The surface this nanobody covered was a patchwork of helices, loops and a little strand, with hydrophobic side chains lying among charged ones. It belonged to eukaryotic translation initiation factor 2 subunit beta, from Streptophytina. Every structure and binding effect here was computed, with outcomes called from a model's assessment of the interface, and none was measured.

Target sequence: MKPPQVLREGTKKTIFVNFMDLCKTMHRQAEHVMAFLLAELGTTGSRDGQQRLICKGRFLPKVFEGVLRRYMTEYVMCVGCKSSDDILSKENRMFFLRCQQCGSARSVAPIKAGFVARIEKA

Starting nanobody: QVQLVQSGGGLVQAGGSLRLSCAASVRLDSLLIVGWYRQAPGKQRELVADIFGDEPLYYADSGKGRFTISRDNAKNTVYLQMNRLKPEDTAVYYCHALVWGTSSNRAWGQGTQVTVSS

Here is the predicted structure of the unmutated complex.
Amino acid sequence: MKPPQVLREGTKKTIFVNFMDLCKTMHRQAEHVMAFLLAELGTTGSRDGQQRLICKGRFLPKVFEGVLRRYMTEYVMCVGCKSSDDILSKENRMFFLRCQQCGSARSVAPIKAGFVARIEKA
Amino acid sequence: QVQLVQSGGGLVQAGGSLRLSCAASVRLDSLLIVGWYRQAPGKQRELVADIFGDEPLYYADSGKGRFTISRDNAKNTVYLQMNRLKPEDTAVYYCHALVWGTSSNRAWGQGTQVTVSS
Repeated sequence: MKPPQVLREGTKKTIFVNFMDLCKTMHRQAEHVMAFLLAELGTTGSRDGQQRLICKGRFLPKVFEGVLRRYMTEYVMCVGCKSSDDILSKENRMFFLRCQQCGSARSVAPIKAGFVARIEKA
Repeated sequence: QVQLVQSGGGLVQAGGSLRLSCAASVRLDSLLIVGWYRQAPGKQRELVADIFGDEPLYYADSGKGRFTISRDNAKNTVYLQMNRLKPEDTAVYYCHALVWGTSSNRAWGQGTQVTVSS
């Protein structure tokens, strides 16, 4: 129904089912999106063998939508023309957002540390 | 391949209203962000408004308060309602979408002329 599909696993975990599809559509590395989501949710998490994002804690779909809207604003929208039609690239140790509409490029802020992303195989 | 088919443009007098439609060849929940861009003669194409999920993400200042983006999941259609139109709103309007989980992750509509006469 909506782009984010979120399920609960028991009482203590939340699963972002289509997390990788989101990352691919936005042309964003999963580690970058995951680090932002976990920092904003104030929790820890990992990807499972099906590449779903498993978050510790109980989060409603609207919470994920709100965090994703902030990600779009900070790391997807062009500062000048506000288009989401852009590409995030890594050059050396820096990330650059390059707009496909106006051609402008900017460096983007690193995500504050505090959470460790983990990848678990099925 | 996702196709976006636009309709609803045309000639209108200043102060009038138009509703642009963008029909998708797939279910709207296969679209991540849908937006409307416009390009006036001699100007760069600019984003007018877009929608993420069921809620608007951005409105350009030039149309803020006058333009409303919305979606109808049953019709696989996104709308741009444009009220109190001004001659400076004259442009070709393009629908654009980012598409979930596909290598062809972007689609553009064919363009719709909007002309606002004074």

Numbering runs sequentially along each chain, with no antibody scheme. At the start, the binder's CDR1 and CDR2 lay against target M26, M72, M77 and their neighbours. CDR3 reached target T25 and D85, and the framework touched target S83 and Q101. Each mutant was built on the best design so far, which I call the template, and all mutations were in the binder.

The model said S30D/L98I greatly strengthened the interface. In CDR1, S30 had made no consistent contact, whereas D30 formed a salt bridge with target K2. In CDR3, L98 had only grazed target S84, while I98 packed against target D85. Binder D29 also gained backbone hydrogen bonds with target M1 and K2, and a backbone hydrogen bond from binder P56 to target R69 gave way to one from binder D54 to target E65. Securing the start of the target chain plausibly helped, but the credit could not be divided between the mutations. Both went into the template.

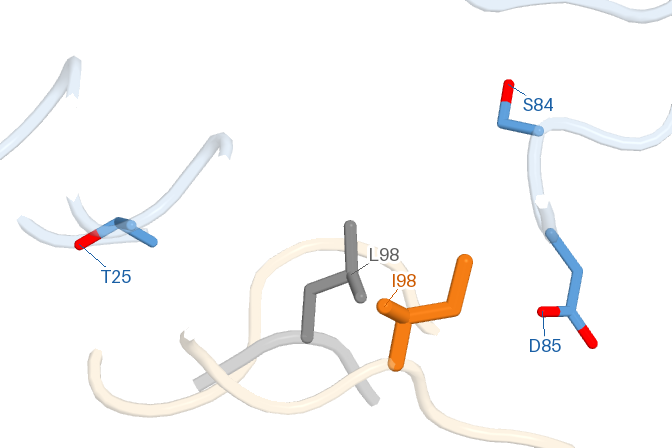
L98I near target T25, S84 and D85, with the old side chain gray, the new one orange and target residues blue. These views use one predicted model apiece and draw its polar contacts as dashes; the text counts only contacts that most of the models share.

Relative to the template, Y58N sharply weakened the predicted association. The CDR2 tyrosine had rested on target M77 and K82, and with asparagine the model could not place the binder confidently. A broad ring can cover a methionine and a lysine's hydrocarbon stem, which a short amide probably could not.

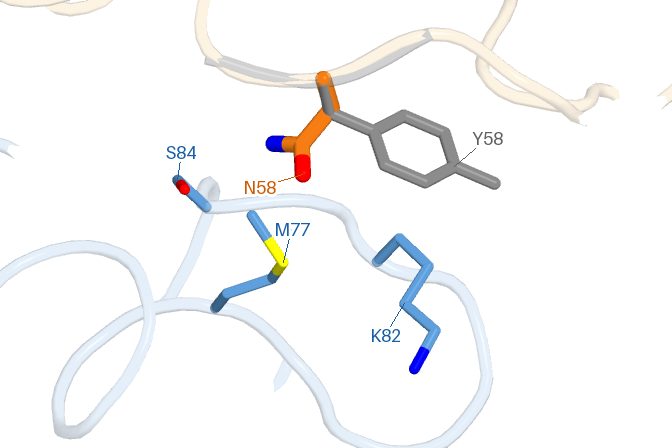
Y58N laid onto the template's pose, with target M77, K82 and S84.

Computed binding for H96Y was far weaker. In CDR3, H96 had both packed against and hydrogen-bonded to target D85, and the mutant had no reliable pose. Tyrosine can also donate a hydrogen bond, but its longer reach may have been a poor fit beside that carboxylate.

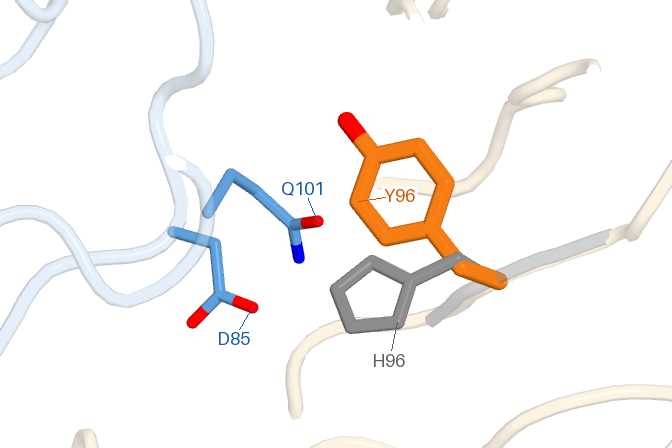
H96Y overlaid on the template's pose, beside target D85 and Q101.

With G53Q, the modelled association seemed to deteriorate badly. This CDR2 glycine had sat just within reach of target M1, E65 and R69, and glutamine left the docking uncertain. Perhaps there was no room for a side chain, or the loop needed glycine's backbone freedom.

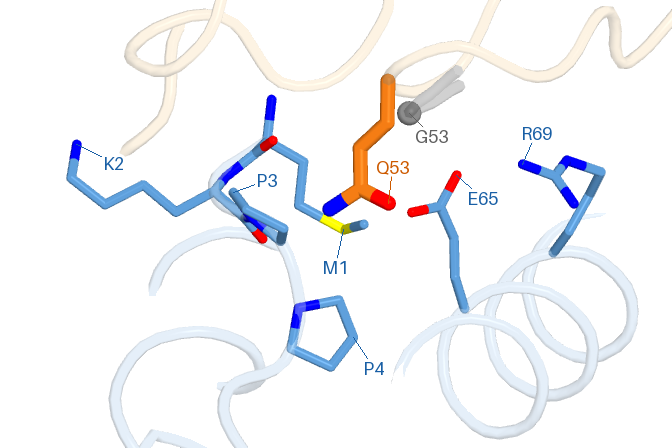
G53Q on the template's pose, with target M1, K2, P3, P4, E65 and R69.

The model called D50L/F52Y a much weaker interface. In CDR2, D50 had only brushed target S84, but F52 had nestled among target M1, L68, R69 and M72, with a backbone hydrogen bond to that arginine. No convincing pose remained. A hydroxyl might have been costly in such greasy surroundings, though losing the aspartate could also have been responsible.

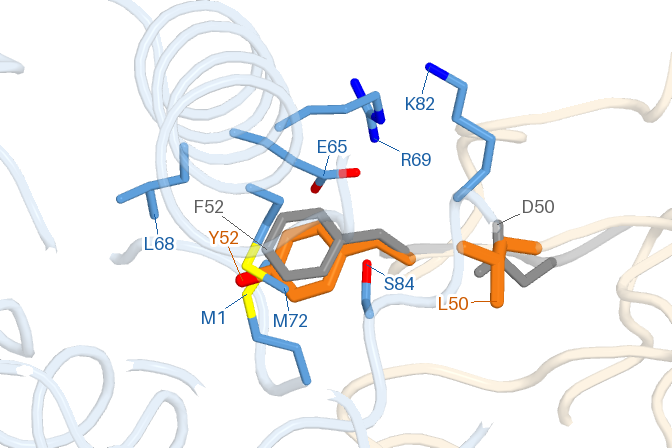
D50L/F52Y on the template's pose, with target M1, E65, L68, R69, M72, K82 and S84.

Against the template, P56R greatly reduced the predicted association. The CDR2 proline had made only glancing contact with target R69, and the mutant could not be docked with confidence. Proline may have been holding the loop in shape, and a positive charge beside that arginine could have added repulsion.

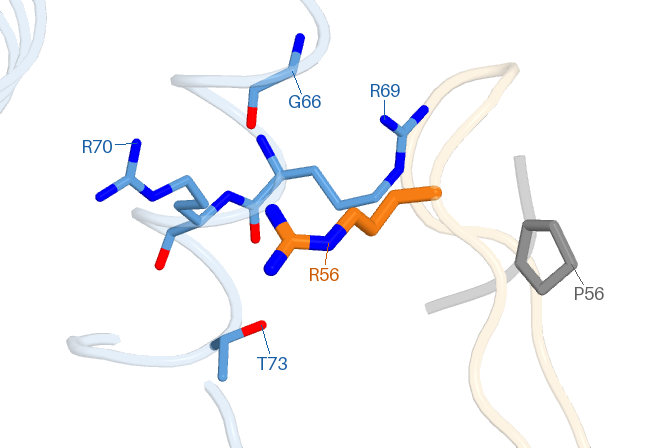
P56R overlaid on the template's pose, near target G66, R69, R70 and T73.

For W100Y, the calculation gave much weaker binding. In the template, this CDR3 tryptophan had leaned on target K24 and T25. Tyrosine kept the position aromatic, yet no dependable pose emerged, and the contacts did not explain why.

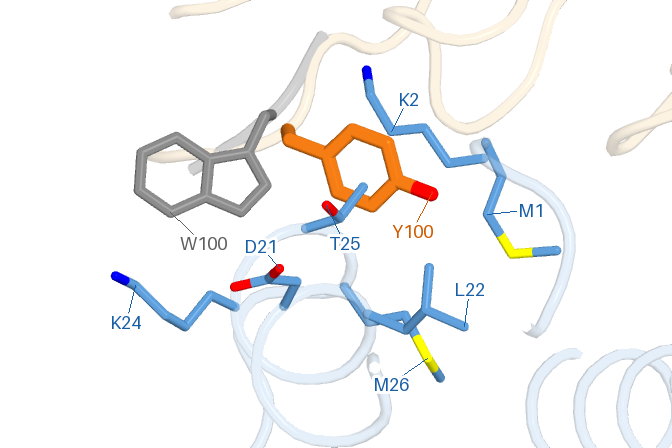
W100Y on the template's pose, with target M1, K2, D21, L22, K24, T25 and M26.

With G101Y/R106F, the predicted association seemed to fall off steeply. In CDR3, G101 had skimmed target T25 and H27, while R106 had formed a salt bridge with target D85. The mutant's placement was unresolved. Phenylalanine could not replace the charge pair, and tyrosine may have crowded the glycine's spot, but their effects could not be separated.

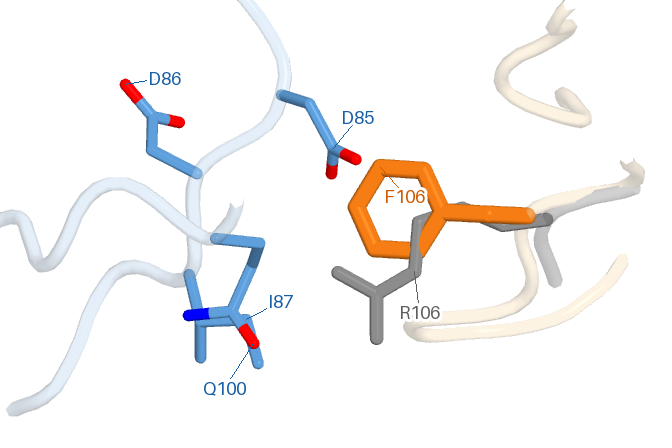
R106F laid onto the template's pose, with target D85, D86, I87 and Q100.

The model said D54S strengthened the interface. The CDR2 aspartate had formed a salt bridge with target K62, but it also sat close to the like charge of target E65. Serine gave up the bridge, kept the backbone hydrogen bond to that glutamate and added another hydrogen bond to it. Replacing repulsion with a small neutral donor apparently outweighed the lost ion pair. D54S joined the template.

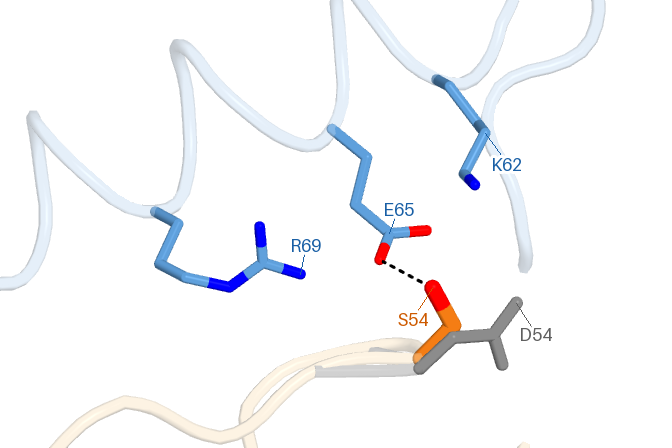
D54S with target K62, E65 and R69.

Relative to that template, R106M greatly weakened the modelled association. Arginine had packed against target D85, paired with its charge and hydrogen-bonded to the backbone of target D86. Methionine held no lasting contact. The pose shifted, and framework residues Y37 and R45 lost their hydrogen bonds to target S83 and Q101, respectively. A long side chain without the charged tip appeared insufficient.

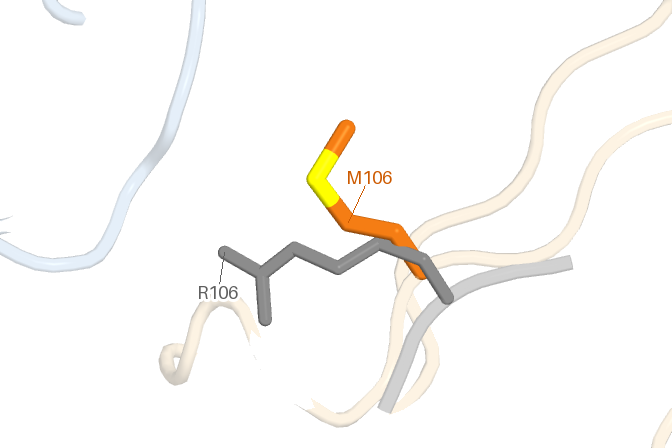
R106M, with the old binder laid onto the new pose and no target residue near enough to draw.

Computed binding for I98A was much weaker. Isoleucine had packed against target D85, which alanine hardly reached, and binder Y58 also came off target M77. The branched side chain probably supplied bulk that helped seat the binder.

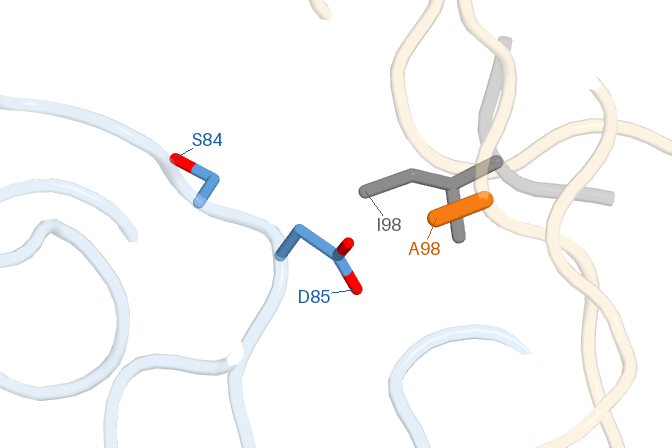
I98A beside target S84 and D85.

With Y58K, the predicted association appeared far poorer. Lysine kept no stable contact in place of the ring's packing on target M77 and K82. The binder moved, gaining a salt bridge from its D50 to target K82, among other contacts. However, binder D30 lost target K2, and binder L32 left target T25 and M26. Together with Y58N, this suggested that the ring's broad face mattered.

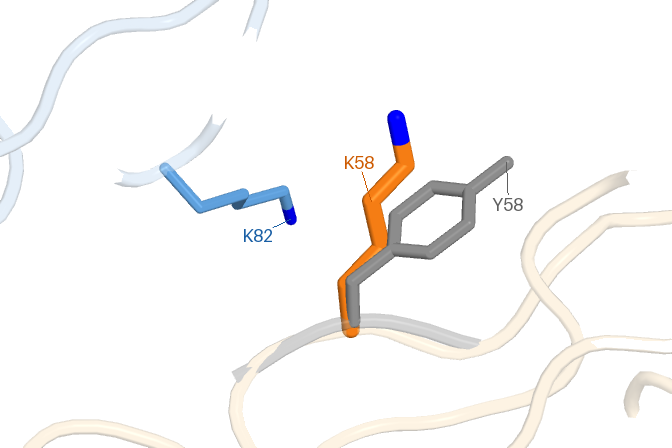
Y58K near target K82, with the old binder laid onto the new pose.

According to the model, I33F/I98R weakened the interface severely. I33 in CDR1 had packed on target M72, and I98 on target D85, but the mutant gave no trustworthy pose. Arginine near an aspartate looked attractive on charge alone, yet either larger side chain might have overfilled its site.

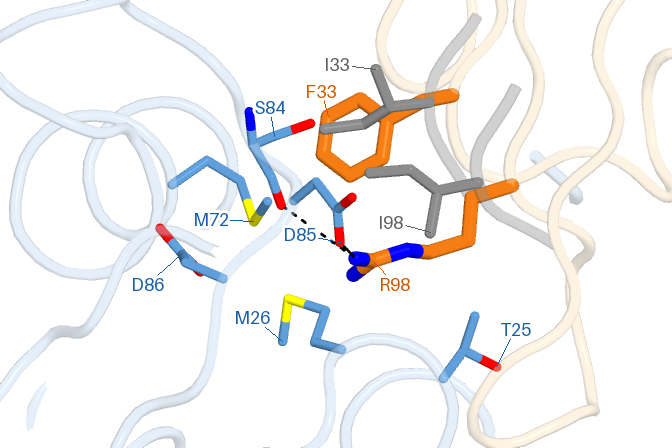
I33F/I98R with target T25, M26, M72, S84, D85 and D86.

Compared with the template, S54F sharply lowered the predicted association. Serine's hydrogen bonds to target E65 gave way to a faint touch from the ring, and binder Y58 lost its packing on target M77. Phenylalanine was neutral too, so the site seemed to favor a small hydrogen-bond donor beyond the mere absence of negative charge.

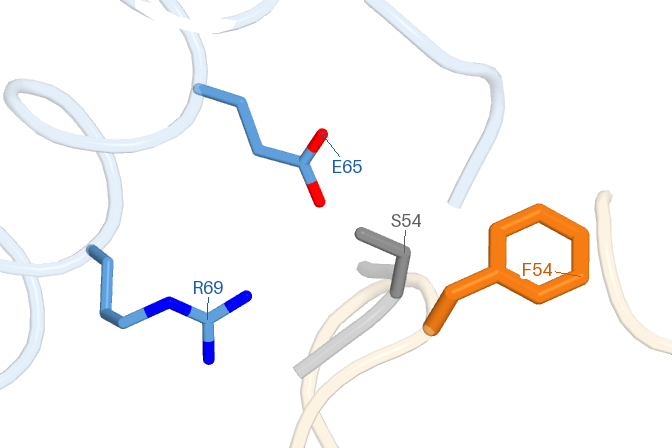
S54F next to target E65 and R69.

Binding computed for F52L/S54D was far weaker. Leucine replaced the ring that had lain among target M1, L68, R69 and M72, while aspartate replaced the serine bonded to target E65. The model found no firm placement. Earlier templates had docked with D54, which cast suspicion on the smaller leucine, although F52L was not tried alone.

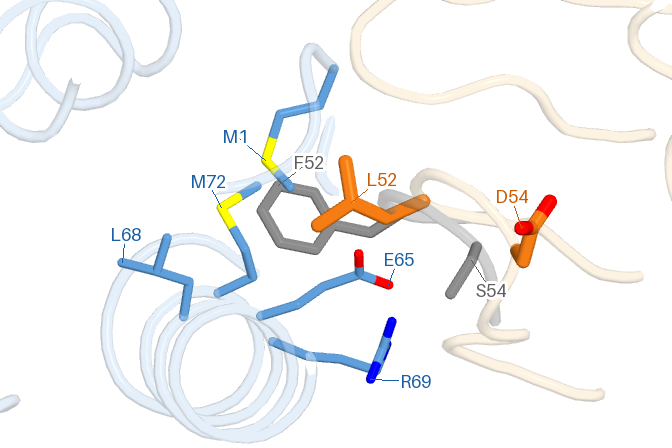
F52L/S54D on the template's pose, with target M1, E65, L68, R69 and M72.

With I33Y, the modelled association seemed to worsen greatly. Tyrosine still packed on target M72, as isoleucine had, but the pose shifted. Binder F52 gained packing on target E65, and binder W100 on target P3 and L22. Meanwhile, binder D29 and L31 lost their backbone hydrogen bonds to the start of the target chain. The larger ring may have levered CDR1 out of position.

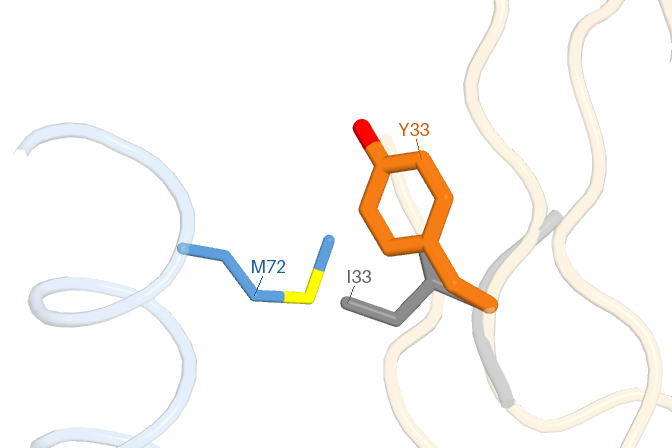
I33Y at target M72, with the old binder laid onto the new pose.

The model gave R106P a much weaker interface. Proline still packed against target D85, but lacked arginine's salt bridge and its hydrogen bond to target D86. Binder H96 also lost its hydrogen bond to target D85, and gains elsewhere, such as binder L47 on target K82, did not compensate. As with methionine, the missing charged group was the likely problem.

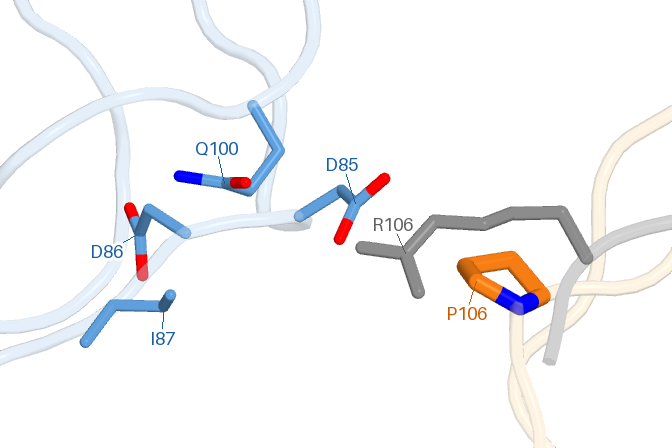
R106P with target D85, D86, I87 and Q100.

Relative to the template, W100D strengthened the predicted association. Tryptophan had packed on target T25, and aspartate did the same, with no new salt bridge to explain the gain. A large ring was apparently unnecessary, but why aspartate helped when tyrosine had hurt remained unclear. W100D was carried into the template.

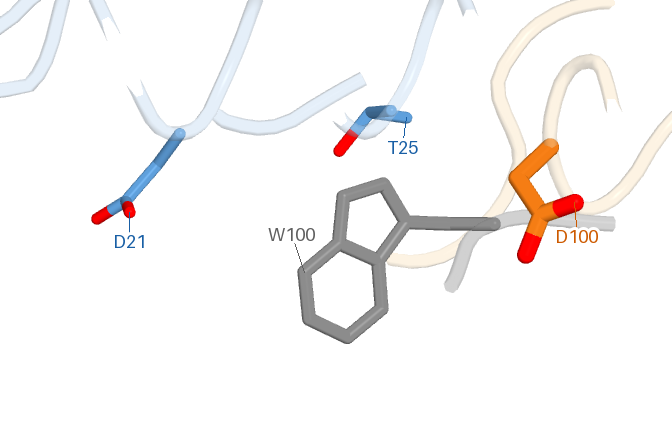
W100D near target D21 and T25.

Computed binding for L28I/P56F was much weaker. L28 in CDR1 had lightly touched target M1, and P56 had done likewise with target R69. The mutant had no well-defined pose. Alongside P56R, this fitted a role for proline in shaping CDR2, though L28I could have contributed.

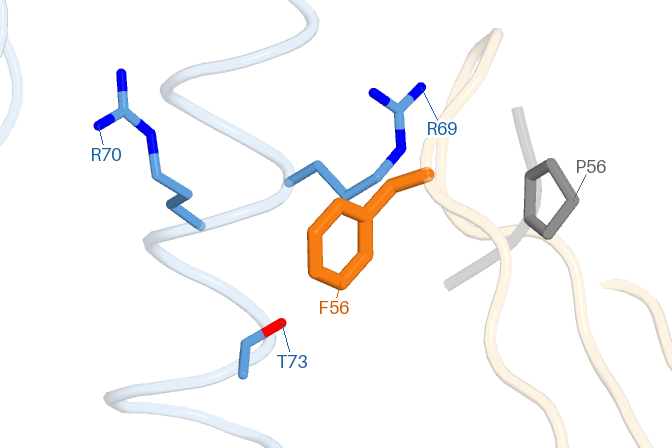
P56F overlaid on the template's pose, with target R69, R70 and T73.

The best design overall carried S30D/D54S/L98I/W100D. It was predicted to bind far better than the start, with a confidently modelled interface.

Final nanobody: QVQLVQSGGGLVQAGGSLRLSCAASVRLDDLLIVGWYRQAPGKQRELVADIFGSEPLYYADSGKGRFTISRDNAKNTVYLQMNRLKPEDTAVYYCHAIVDGTSSNRAWGQGTQVTVSS

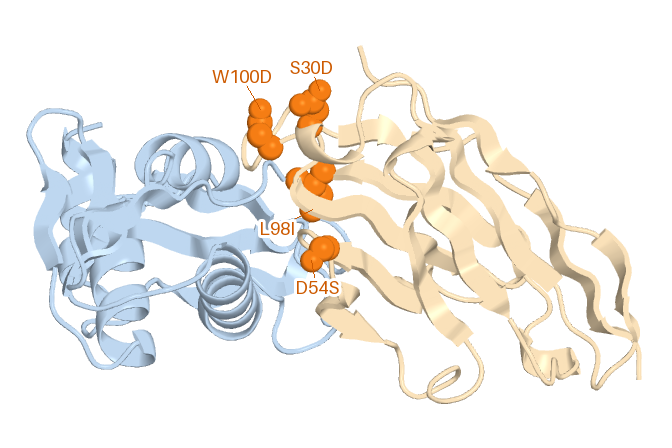
The final complex, with the target pale blue, the binder pale orange and side chains that differ from the start as orange spheres.

For this target, the predictions favored close nonpolar packing flanked by well-placed polar partners. Binder F52, I33, L57 and Y58 covered the area around target L68, M72, M77 and K82, with phenylalanine preferred at 52, a compact aliphatic at 33 and tyrosine's ring at 58. Target D85 was best served by binder R106 for charge, H96 for close fit and I98 for bulk. At the start of the target chain, the favored arrangement was backbone pairing with binder D29 and L31, plus an acid at binder 30 facing target K2. Target E65 suited a small neutral donor at binder 54, while aspartate did best at binder 100, for unclear reasons. Framework Y37 and R45 supplied hydrogen bonds to target S83 and Q101.

The predictions argued against removing the charge at binder 106, shrinking 98, dropping the ring at 58, enlarging 33 or 96, and putting an acid or a bulky ring at 54. They also favored keeping binder G53 and P56, where replacements were costly even though the originals hardly touched the target.